# Redesigning a nanobody against the helical face of a DUF4351 domain protein

## The surface and the starting design

The surface covered by the binder is built mostly from two helical stretches of the target, a DUF4351 domain-containing protein from Frigoriglobus tundricola. DUF stands for "domain of unknown function". The binder is a nanobody, a single antibody domain that reaches its target mainly through three loops, CDR1, CDR2 and CDR3. Residues in both chains are numbered sequentially along the sequences shown.

Target sequence: MTMEDSTTYQEIFEKGVQMGLEKRMAQENRQLYQKVLLRQGTKRFGDPTPEIAAALEQITDLNRLDHLAERMLDATGWEDLLRSE

Starting design: QVQLQESGGGLVQPGGSLRLSCAASGRIPRTSLMSWFRQAPGKEREFVATALMLSGRTFYADSVQGRFTVSRDNAKNTVYLQMNSLKPEDTAVYYCAIIYLYNEDDYYTYWGQGTQVTVSS

Backbone model:
Amino acid sequence: MTMEDSTTYQEIFEKGVQMGLEKRMAQENRQLYQKVLLRQGTKRFGDPTPEIAAALEQITDLNRLDHLAERMLDATGWEDLLRSE
Amino acid sequence: QVQLQESGGGLVQPGGSLRLSCAASGRIPRTSLMSWFRQAPGKEREFVATALMLSGRTFYADSVQGRFTVSRDNAKNTVYLQMNSLKPEDTAVYYCAIIYLYNEDDYYTYWGQGTQVTVSS
């Protein structure tokens, strides 16, 4: 990502709003993944322990979360789902 | 590597409509955004509209809210921008972009080549 040299207050404000949008969209995607993983995992494996719930809540990488969503079909338990592979 | 191809630009009278298309070749992660930006002569490129691929939610710049609609066809890897009630201030080169979202603080934007929209009486 390249920071542009030509700035005014309005241009800085508009870029800040745009960067804020990307952050909000990433947060929305993260929350959606976490909700879906919790729902599907609870249905398949039962309620997570507090440790597992906390581990899931702490995942911020969207590609990791997307990978877990794909693995949900084949995982055999919460620990299997959350291992790093 | 992904490639973006915009189309649908042109000359239109005020009050008219245009529909822009942006086709992507290659795989686009579900975690990404497909977005429209525009750049008028002598001005900075500005956000127009975006669609989240995962949720399907859409967001618009205030200046186009209610007049423009972004939509997508995931089977064709294509995003559309329906532009209604066009005004001279909408004249710009319109760029399609893919915004790769990695986390809340890290993203990368890949730009298309742009398509000219001119609104003039």

The first helical stretch supplies most of the contacts, from Leu21 to Tyr33 of the target. It mixes greasy side chains (Leu21, Met25, Leu32, Tyr33) with charged and polar ones (Glu22, Lys23, Gln27, Glu28, Asn29, Arg30). The second contributes Leu62, Asp66 and Glu70. In the model of the starting design, charged binder residues sit opposite charged target residues: Arg30 in CDR1 pairs with Asp66 and Glu70, Arg57 in CDR2 with Glu28, and Glu104 in CDR3 with the target's Arg30. Between these pairs, binder residues Leu33, Leu52, Leu54, Phe59, Ile99 and Leu101 provide mostly hydrophobic packing, and framework residue Phe47 rests on the target's Leu21.

The structures are models, and every statement that binding improved or worsened is a forecast from a score computed on the modelled interface, not a measurement. Each candidate was compared with the best design so far, and a change was carried forward only if it outranked that design.

## Y102I in CDR3

The first candidate replaced Tyr102 of the binder with isoleucine. The change was predicted to diminish binding, and the starting design remained the best so far. Tyr102 joins the target's Leu62 through a hydrogen bond between the two backbones, and Ile102 kept that bond in the model. The neighbouring binder residue, Asn103, even gained packing against the target's Thr60. The listed contacts therefore do not explain the loss. They show only that keeping the backbone bond was not enough to preserve the score.

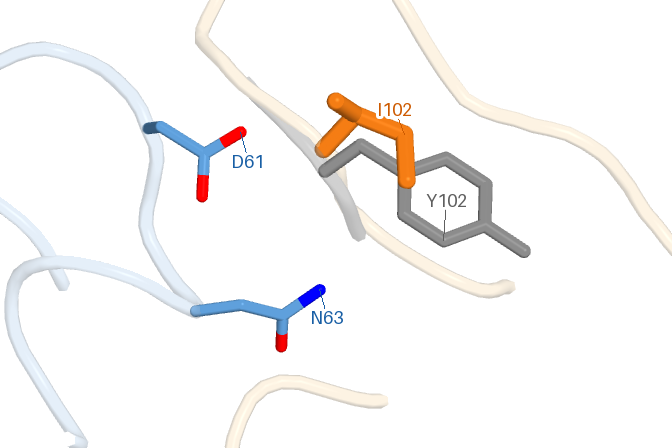
Close-up of Y102I near target residues Asp61 and Asn63, with the old side chain in gray, the new one in orange and the target's residues in blue. These views use one predicted model apiece and draw its polar contacts as dashes; only those that persist from model to model count as bonds in the text.

## Y107R in CDR3

Next, Tyr107 of the binder was changed to arginine. Computed binding went down by a large margin, so the change was dropped. In the starting design, Tyr107 lies against the target's Glu22. An arginine there might have been expected to attract the negatively charged glutamate, but the model did not settle on a reliable placement for this candidate, so no new contact can be read from it. One possible reason for the drop is the loss of the flat aromatic ring that covered Glu22.

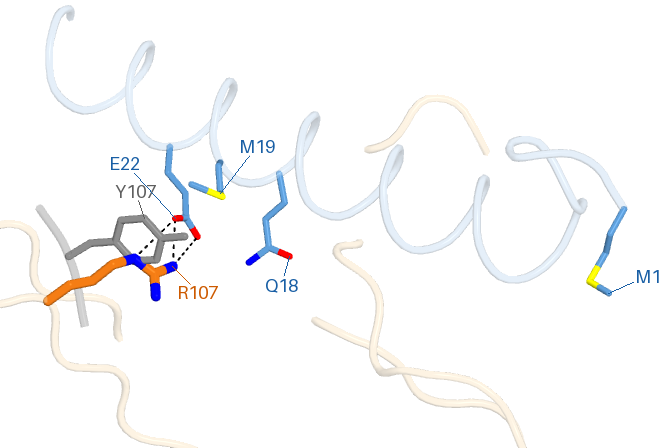
Close-up of Y107R with target residues Met1, Gln18, Met19 and Glu22.

## L101Y in CDR3

This candidate exchanged Leu101 of the binder for tyrosine. It was inferior by the score, and far so; the starting design stayed in place. Leu101 is a central packing residue of CDR3, touching Glu22, Met25 and Ala26 of the target. Tyrosine is bulkier and carries a polar hydroxyl group, and it may not fit the space that leucine fills. That is an inference, since the modelled pose was too uncertain to show where the new ring would go.

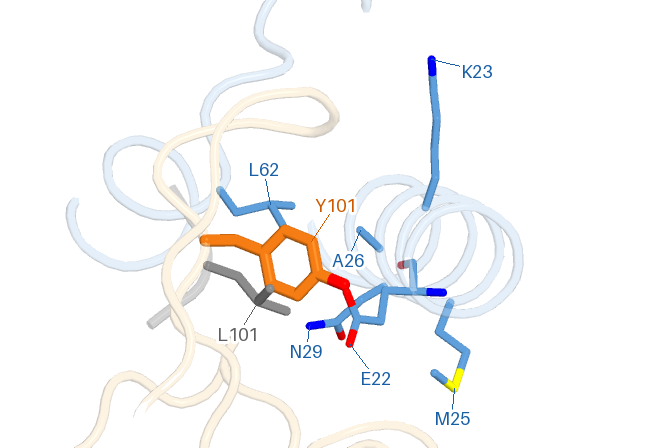
Close-up of L101Y with target residues Glu22, Lys23, Met25, Ala26, Asn29 and Leu62.

## I99F in CDR3

Here Ile99 of the binder became phenylalanine. A large predicted loss followed, and the change was not kept. Ile99 packs against the target's Glu22, close to where the binder's Tyr107 also rests. Phenylalanine is still hydrophobic but larger, so crowding is a plausible cause. Without a dependable pose for the candidate, it cannot be confirmed.

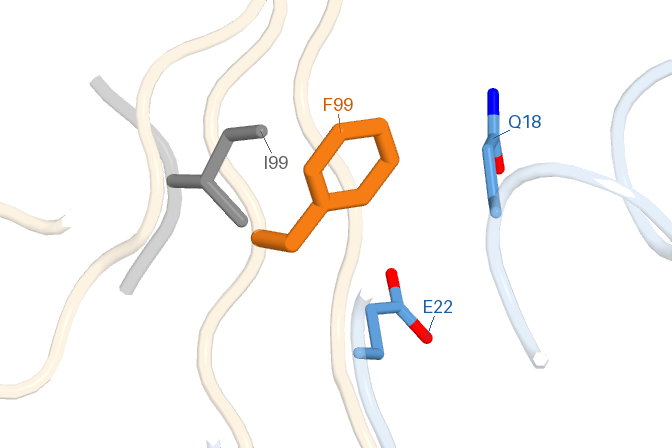
Close-up of I99F with target residues Gln18 and Glu22.

## E104Y in CDR3

In this candidate, Glu104 of the binder was replaced by tyrosine. It was a much poorer predicted binder, and the starting design again stood. Glu104 does several jobs at once: it packs on Lys23, Ala26 and Gln27 of the target, hydrogen-bonds to Gln27 and forms a salt bridge with Arg30. Tyrosine has no negative charge with which to answer the target's Arg30, which probably accounts for part of the loss. No trustworthy arrangement was obtained for the new side chain.

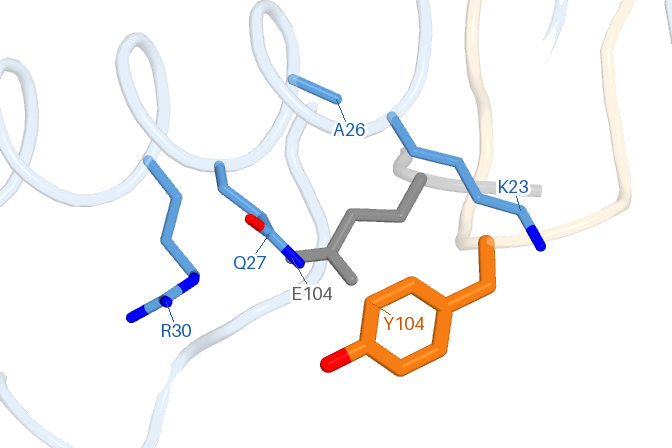
Close-up of E104Y with target residues Lys23, Ala26, Gln27 and Arg30.

## T31S in CDR1

Thr31 of the binder was then changed to serine. The change was predicted to boost binding, and the candidate became the best design so far, carrying Ser31 into those that followed. Thr31 had made a backbone hydrogen bond to the target's Asn29 and packed on Tyr33 and Leu62. Ser31 kept the hydrogen bond and the packing on Leu62 but no longer packed on Tyr33. The gain thus came with fewer listed contacts, not more. Serine is smaller by one methyl group while remaining polar, and this tight spot may favor the slimmer side chain.

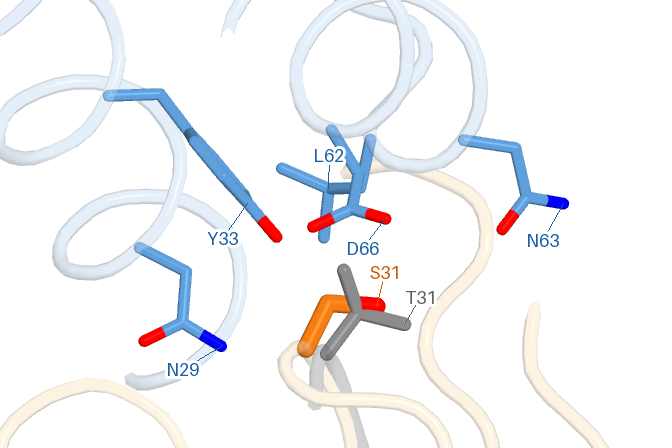
Close-up of T31S with target residues Asn29, Tyr33, Leu62, Asn63 and Asp66.

## Y107R in CDR3, with Ser31 in place

The arginine change at binder position 107 was tried again, now alongside Ser31. By the score it was once more far inferior to the best design so far, and it was rejected. Tyr107 still packed on the target's Glu22 before the change, and the arginine version again lacked a pose firm enough to interpret. The serine in CDR1 therefore did not rescue the substitution, which is consistent with a need for the aromatic ring at this position.

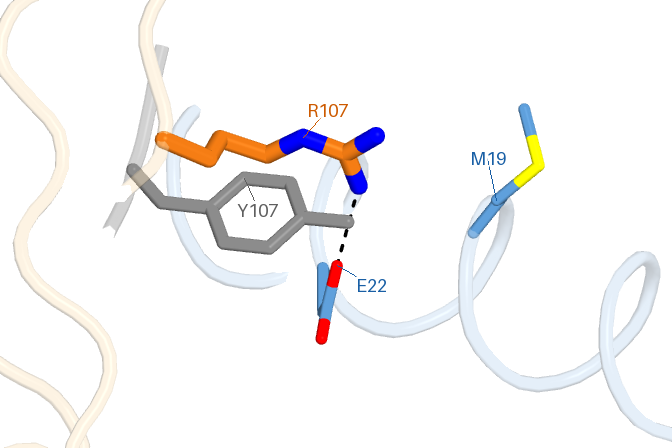
Close-up of Y107R in the Ser31 design, with target residues Met19 and Glu22.

## S55M in CDR2

Ser55 of the binder was changed to methionine. Predicted binding fell sharply, and the Ser31 design remained the best. Ser55 sits at the margin of the interface, making only slight contact with Glu28 and Leu32 of the target. A long, greasy methionine could in principle have reached for Leu32, yet the modelling gave no clear placement for it. Its extra bulk may have disturbed a place where a small residue fitted, though the contacts cannot show this.

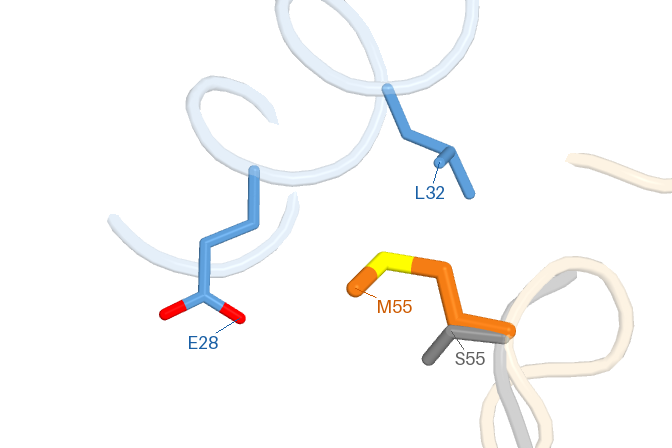
Close-up of S55M with target residues Glu28 and Leu32.

## Y102M in CDR3

Position 102 of the binder was revisited, this time with methionine in place of tyrosine. Computed binding dropped a long way, and the change was discarded. As with isoleucine, the backbone hydrogen bond to the target's Leu62 survived in the model, and no other contact was seen to change. The contacts leave the size of the loss unexplained. Two hydrophobic replacements had now scored below tyrosine despite keeping the same bond.

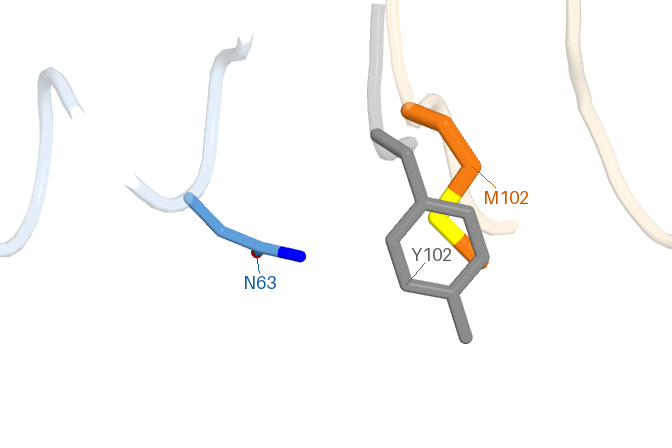
Close-up of Y102M with target residue Asn63.

## L52K in CDR2

Leu52 of the binder was replaced by lysine. This was a far poorer predicted binder than the Ser31 design, which was retained. Leu52 packs on Met25 and Glu28 of the target. Lysine might have been drawn to the acidic Glu28, but it would also bring a full charge close to the greasy Met25, a likely cost. The model offered no secure pose by which to weigh one effect against the other.

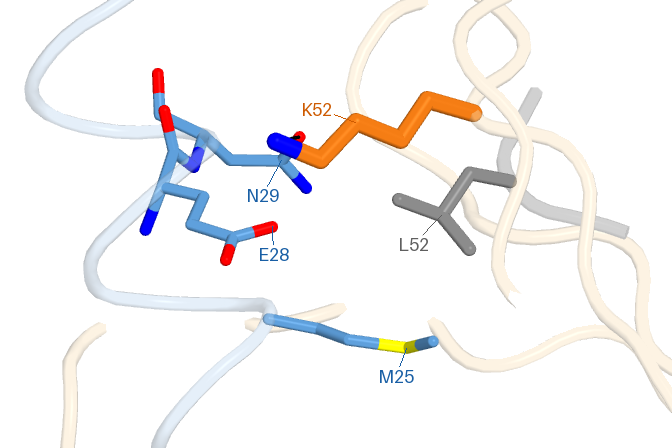
Close-up of L52K with target residues Met25, Glu28 and Asn29.

## L101I in CDR3

Leu101 of the binder was changed to isoleucine, a residue of the same size and similar greasiness. Even so, a large loss was predicted, and leucine was kept. The original side chain packs on Glu22, Met25 and Ala26 of the target, and no reliable picture emerged of how isoleucine would replace it. Since the two residues differ mainly in where the side chain branches, this site may be sensitive to shape as well as to hydrophobicity.

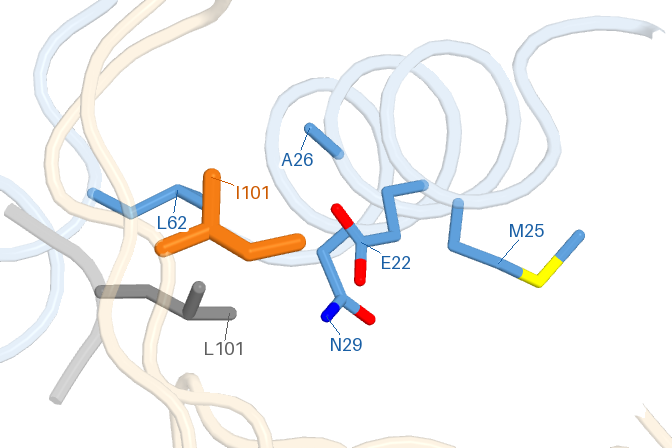
Close-up of L101I with target residues Glu22, Met25, Ala26, Asn29 and Leu62.

## S31I in CDR1

The new serine at binder position 31 was itself changed to isoleucine. The score placed this candidate far below the best design so far, so Ser31 stayed. The modelled contacts pointed the other way: Ile31 kept the backbone hydrogen bond to the target's Asn29 and packed on Tyr33, Leu62, Asn63 and Asp66, where serine had packed on Leu62 alone. More contact did not mean a better prediction. A plausible cost is the placing of a greasy side chain against the polar Asn63 and the charged Asp66.

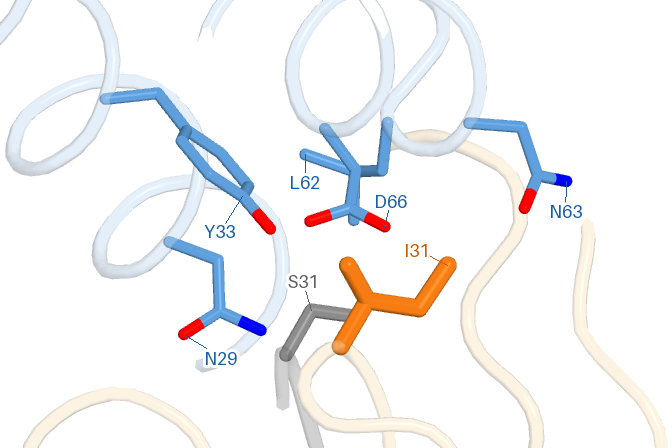
Close-up of S31I with target residues Asn29, Tyr33, Leu62, Asn63 and Asp66.

## F59D in CDR2

Phe59 of the binder was exchanged for aspartate. The result was a steep predicted loss, and phenylalanine was retained. Phe59 packs on the target's Met25, a contact between two hydrophobic side chains. Aspartate is small and negatively charged, so it cannot supply comparable packing, and this probably contributed to the drop. No confident set of contacts was available for the candidate.

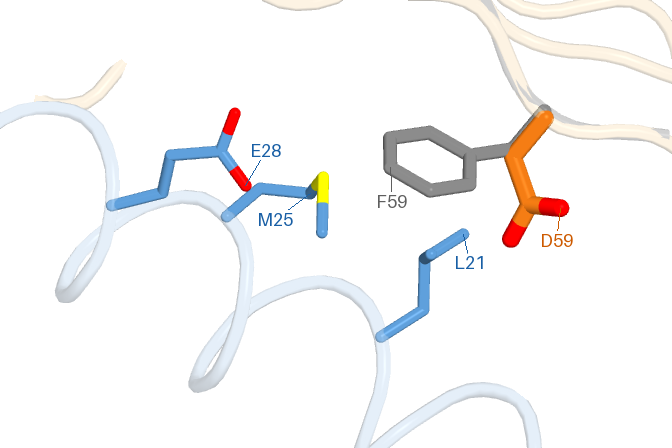
Close-up of F59D, with the variant laid onto the earlier design's pose, and target residues Leu21, Met25 and Glu28.

## E104N in CDR3

Glu104 of the binder was tested a second time, now as asparagine. Binding was again predicted to be much weaker, and glutamate was kept. Asparagine remains polar but is shorter and uncharged, so it cannot form the salt bridge that Glu104 makes with the target's Arg30. As tyrosine also lacks the charge, both results are consistent with a need for it here. The pose was too poorly defined to tell whether any contact with Gln27 remained.

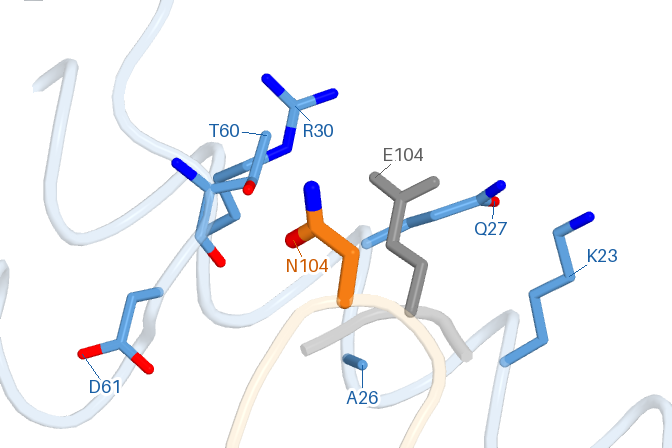
Close-up of E104N, with the variant laid onto the earlier design's pose, and target residues Lys23, Ala26, Gln27, Arg30, Thr60 and Asp61.

## Y107M in CDR3

In the next candidate, methionine took the place of the binder's Tyr107. It ranked far below the Ser31 design and was set aside. Methionine is hydrophobic and flexible but has no aromatic ring to lay against the target's Glu22. Arginine lacks one too, so the same tentative reason covers both substitutions. Here also, the model gave no dependable contacts.

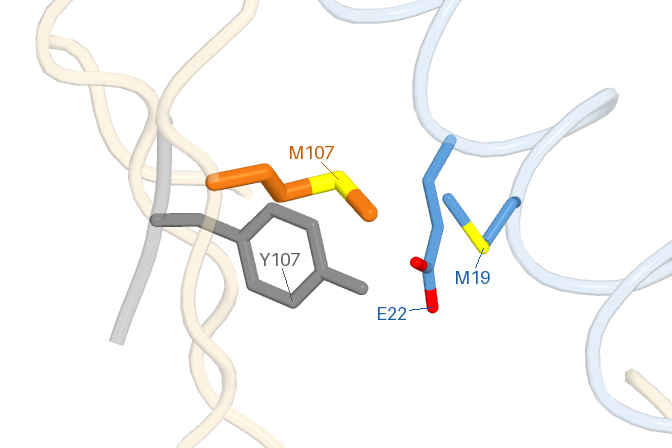
Close-up of Y107M with target residues Met19 and Glu22.

## S31H in CDR1

Ser31 of the binder was changed to histidine. Computed binding went down, though less severely than with isoleucine, and serine was kept. His31 retained the backbone hydrogen bond to the target's Asn29, gained hydrogen bonds to Tyr33 and Asn63, and packed on Asn29, Tyr33, Leu62, Asn63 and Asp66. This richer set of contacts does not account for the poorer score. The bulk of the ring may carry a cost that a contact list does not reveal.

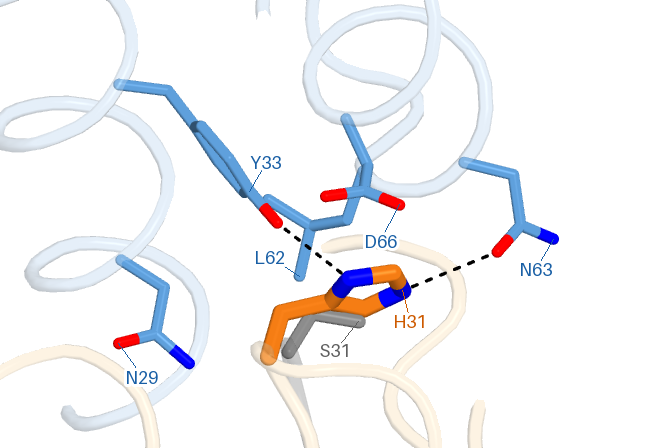
Close-up of S31H with target residues Asn29, Tyr33, Leu62, Asn63 and Asp66.

## Y102S in CDR3

Serine was the third replacement tried for the binder's Tyr102. A large drop in predicted binding resulted, and tyrosine stayed. Unlike the isoleucine and methionine versions, this one had no reliable pose, so the fate of the backbone hydrogen bond to the target's Leu62 is unknown. Serine removes nearly all of the tyrosine side chain. All three replacements lack the aromatic ring, which may matter in a way the contacts do not show.

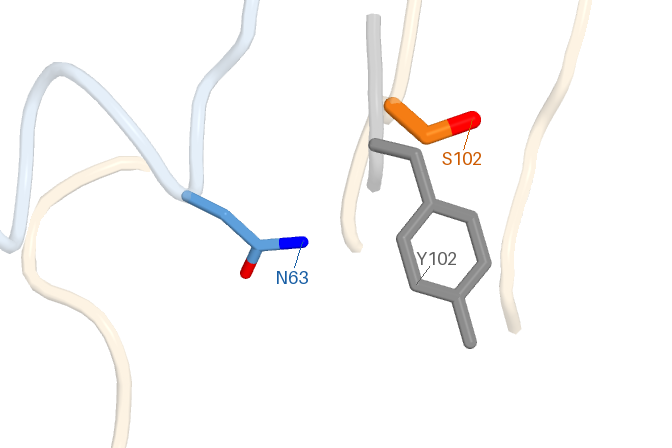
Close-up of Y102S with target residue Asn63.

## L52N in CDR2

Leu52 of the binder was changed to asparagine. The candidate was superior by the score and became the best design so far, now carrying both Ser31 and Asn52. Leu52 had packed on Met25 and Glu28 of the target; Asn52 kept the packing on Met25 and gained a hydrogen bond to Asn29. Nearby, Ser31 exchanged its backbone hydrogen bond to Asn29 for one from its side chain, and Arg57 of the binder lost its packing on Glu28. The new polar contact with Asn29 is a reasonable explanation for the gain, and asparagine brings no full charge near Met25, as lysine would.

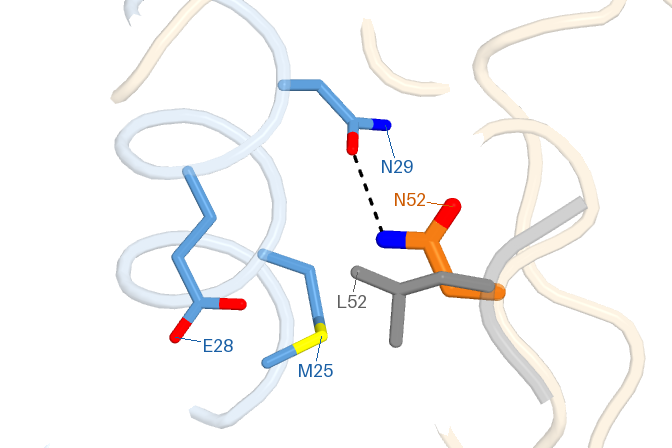
Close-up of L52N with target residues Met25, Glu28 and Asn29.

## F59W in CDR2

Phe59 of the binder was changed to tryptophan. Predicted binding was essentially unchanged, so the change was not adopted. In the Asn52 design, Phe59 is modelled against the target's Leu21, and Trp59 packed on the same residue. One large aromatic side chain seems able to stand in for the other. The whole pose shifted, however, which makes a residue-by-residue comparison less certain.

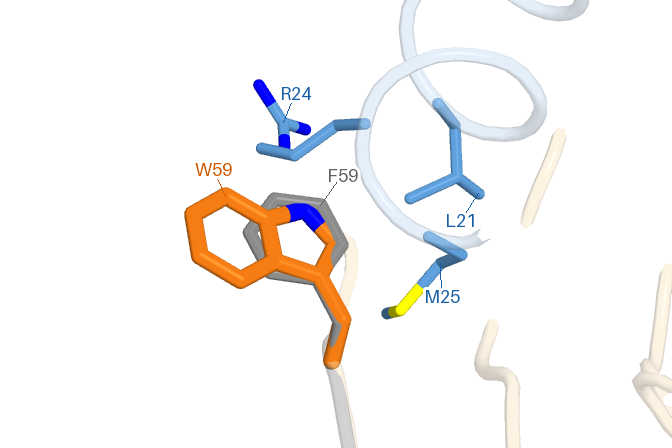
Close-up of F59W, with the old binder laid onto the new pose, and target residues Leu21, Arg24 and Met25.

## The overall best design

The best design overall was the one carrying T31S and L52N. It is a better predicted binder than the starting design, and its interface was modelled with confidence. The three salt-bridging binder residues, Arg30, Arg57 and Glu104, all keep their partners, while Ser31 and Asn52 both hydrogen-bond to the target's Asn29.

Final design: QVQLQESGGGLVQPGGSLRLSCAASGRIPRSSLMSWFRQAPGKEREFVATANMLSGRTFYADSVQGRFTVSRDNAKNTVYLQMNSLKPEDTAVYYCAIIYLYNEDDYYTYWGQGTQVTVSS

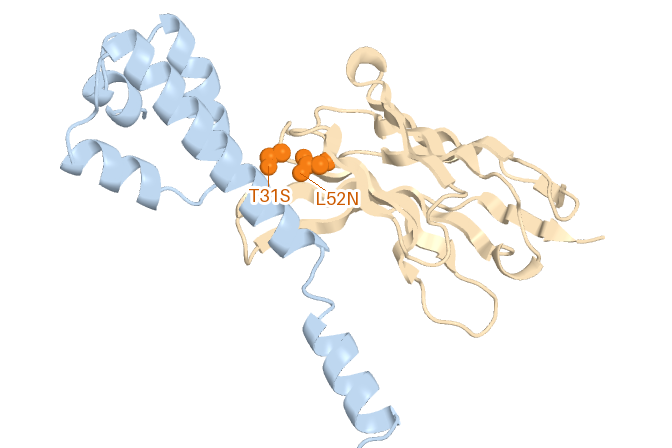
The whole final complex, with the target in pale blue, the binder in pale orange and the side chains that differ from the starting design as orange spheres.

## What this target wants from a binder

The predictions favor a binder that matches the mixed character of this surface, with hydrophobic packing along the first helical stretch and charges or hydrogen bonds where the target offers partners.

In CDR3, Leu101 seems to need to remain leucine, since both tyrosine and isoleucine brought large predicted losses. Ile99 is best left alone on the evidence of one larger replacement. Tyrosine is favored at 107, where arginine and methionine both failed by the score, and at 102, where three non-aromatic residues did, although the contacts do not show why 102 matters. Position 104 appears to want a negative charge facing the target's Arg30.

In CDR1, position 31 favors a small polar side chain: serine scored above threonine, while histidine and isoleucine scored below serine despite touching more of the target. In CDR2, position 52 favors a neutral polar residue able to reach the target's Asn29. Asparagine was tested there only with Ser31 present, so its effect with the original threonine is unknown. Position 59 calls for a large aromatic side chain, and Ser55, tested once, is better kept small than replaced by methionine.

Binder residues Arg30 and Arg57 were never varied, but their salt bridges to acidic target residues persist in the final model and are sensible to preserve. What the predictions advise against is putting a charge at 52 or 59 beside greasy target residues, removing the charge at 104, and adding bulk at 31 merely to collect contacts.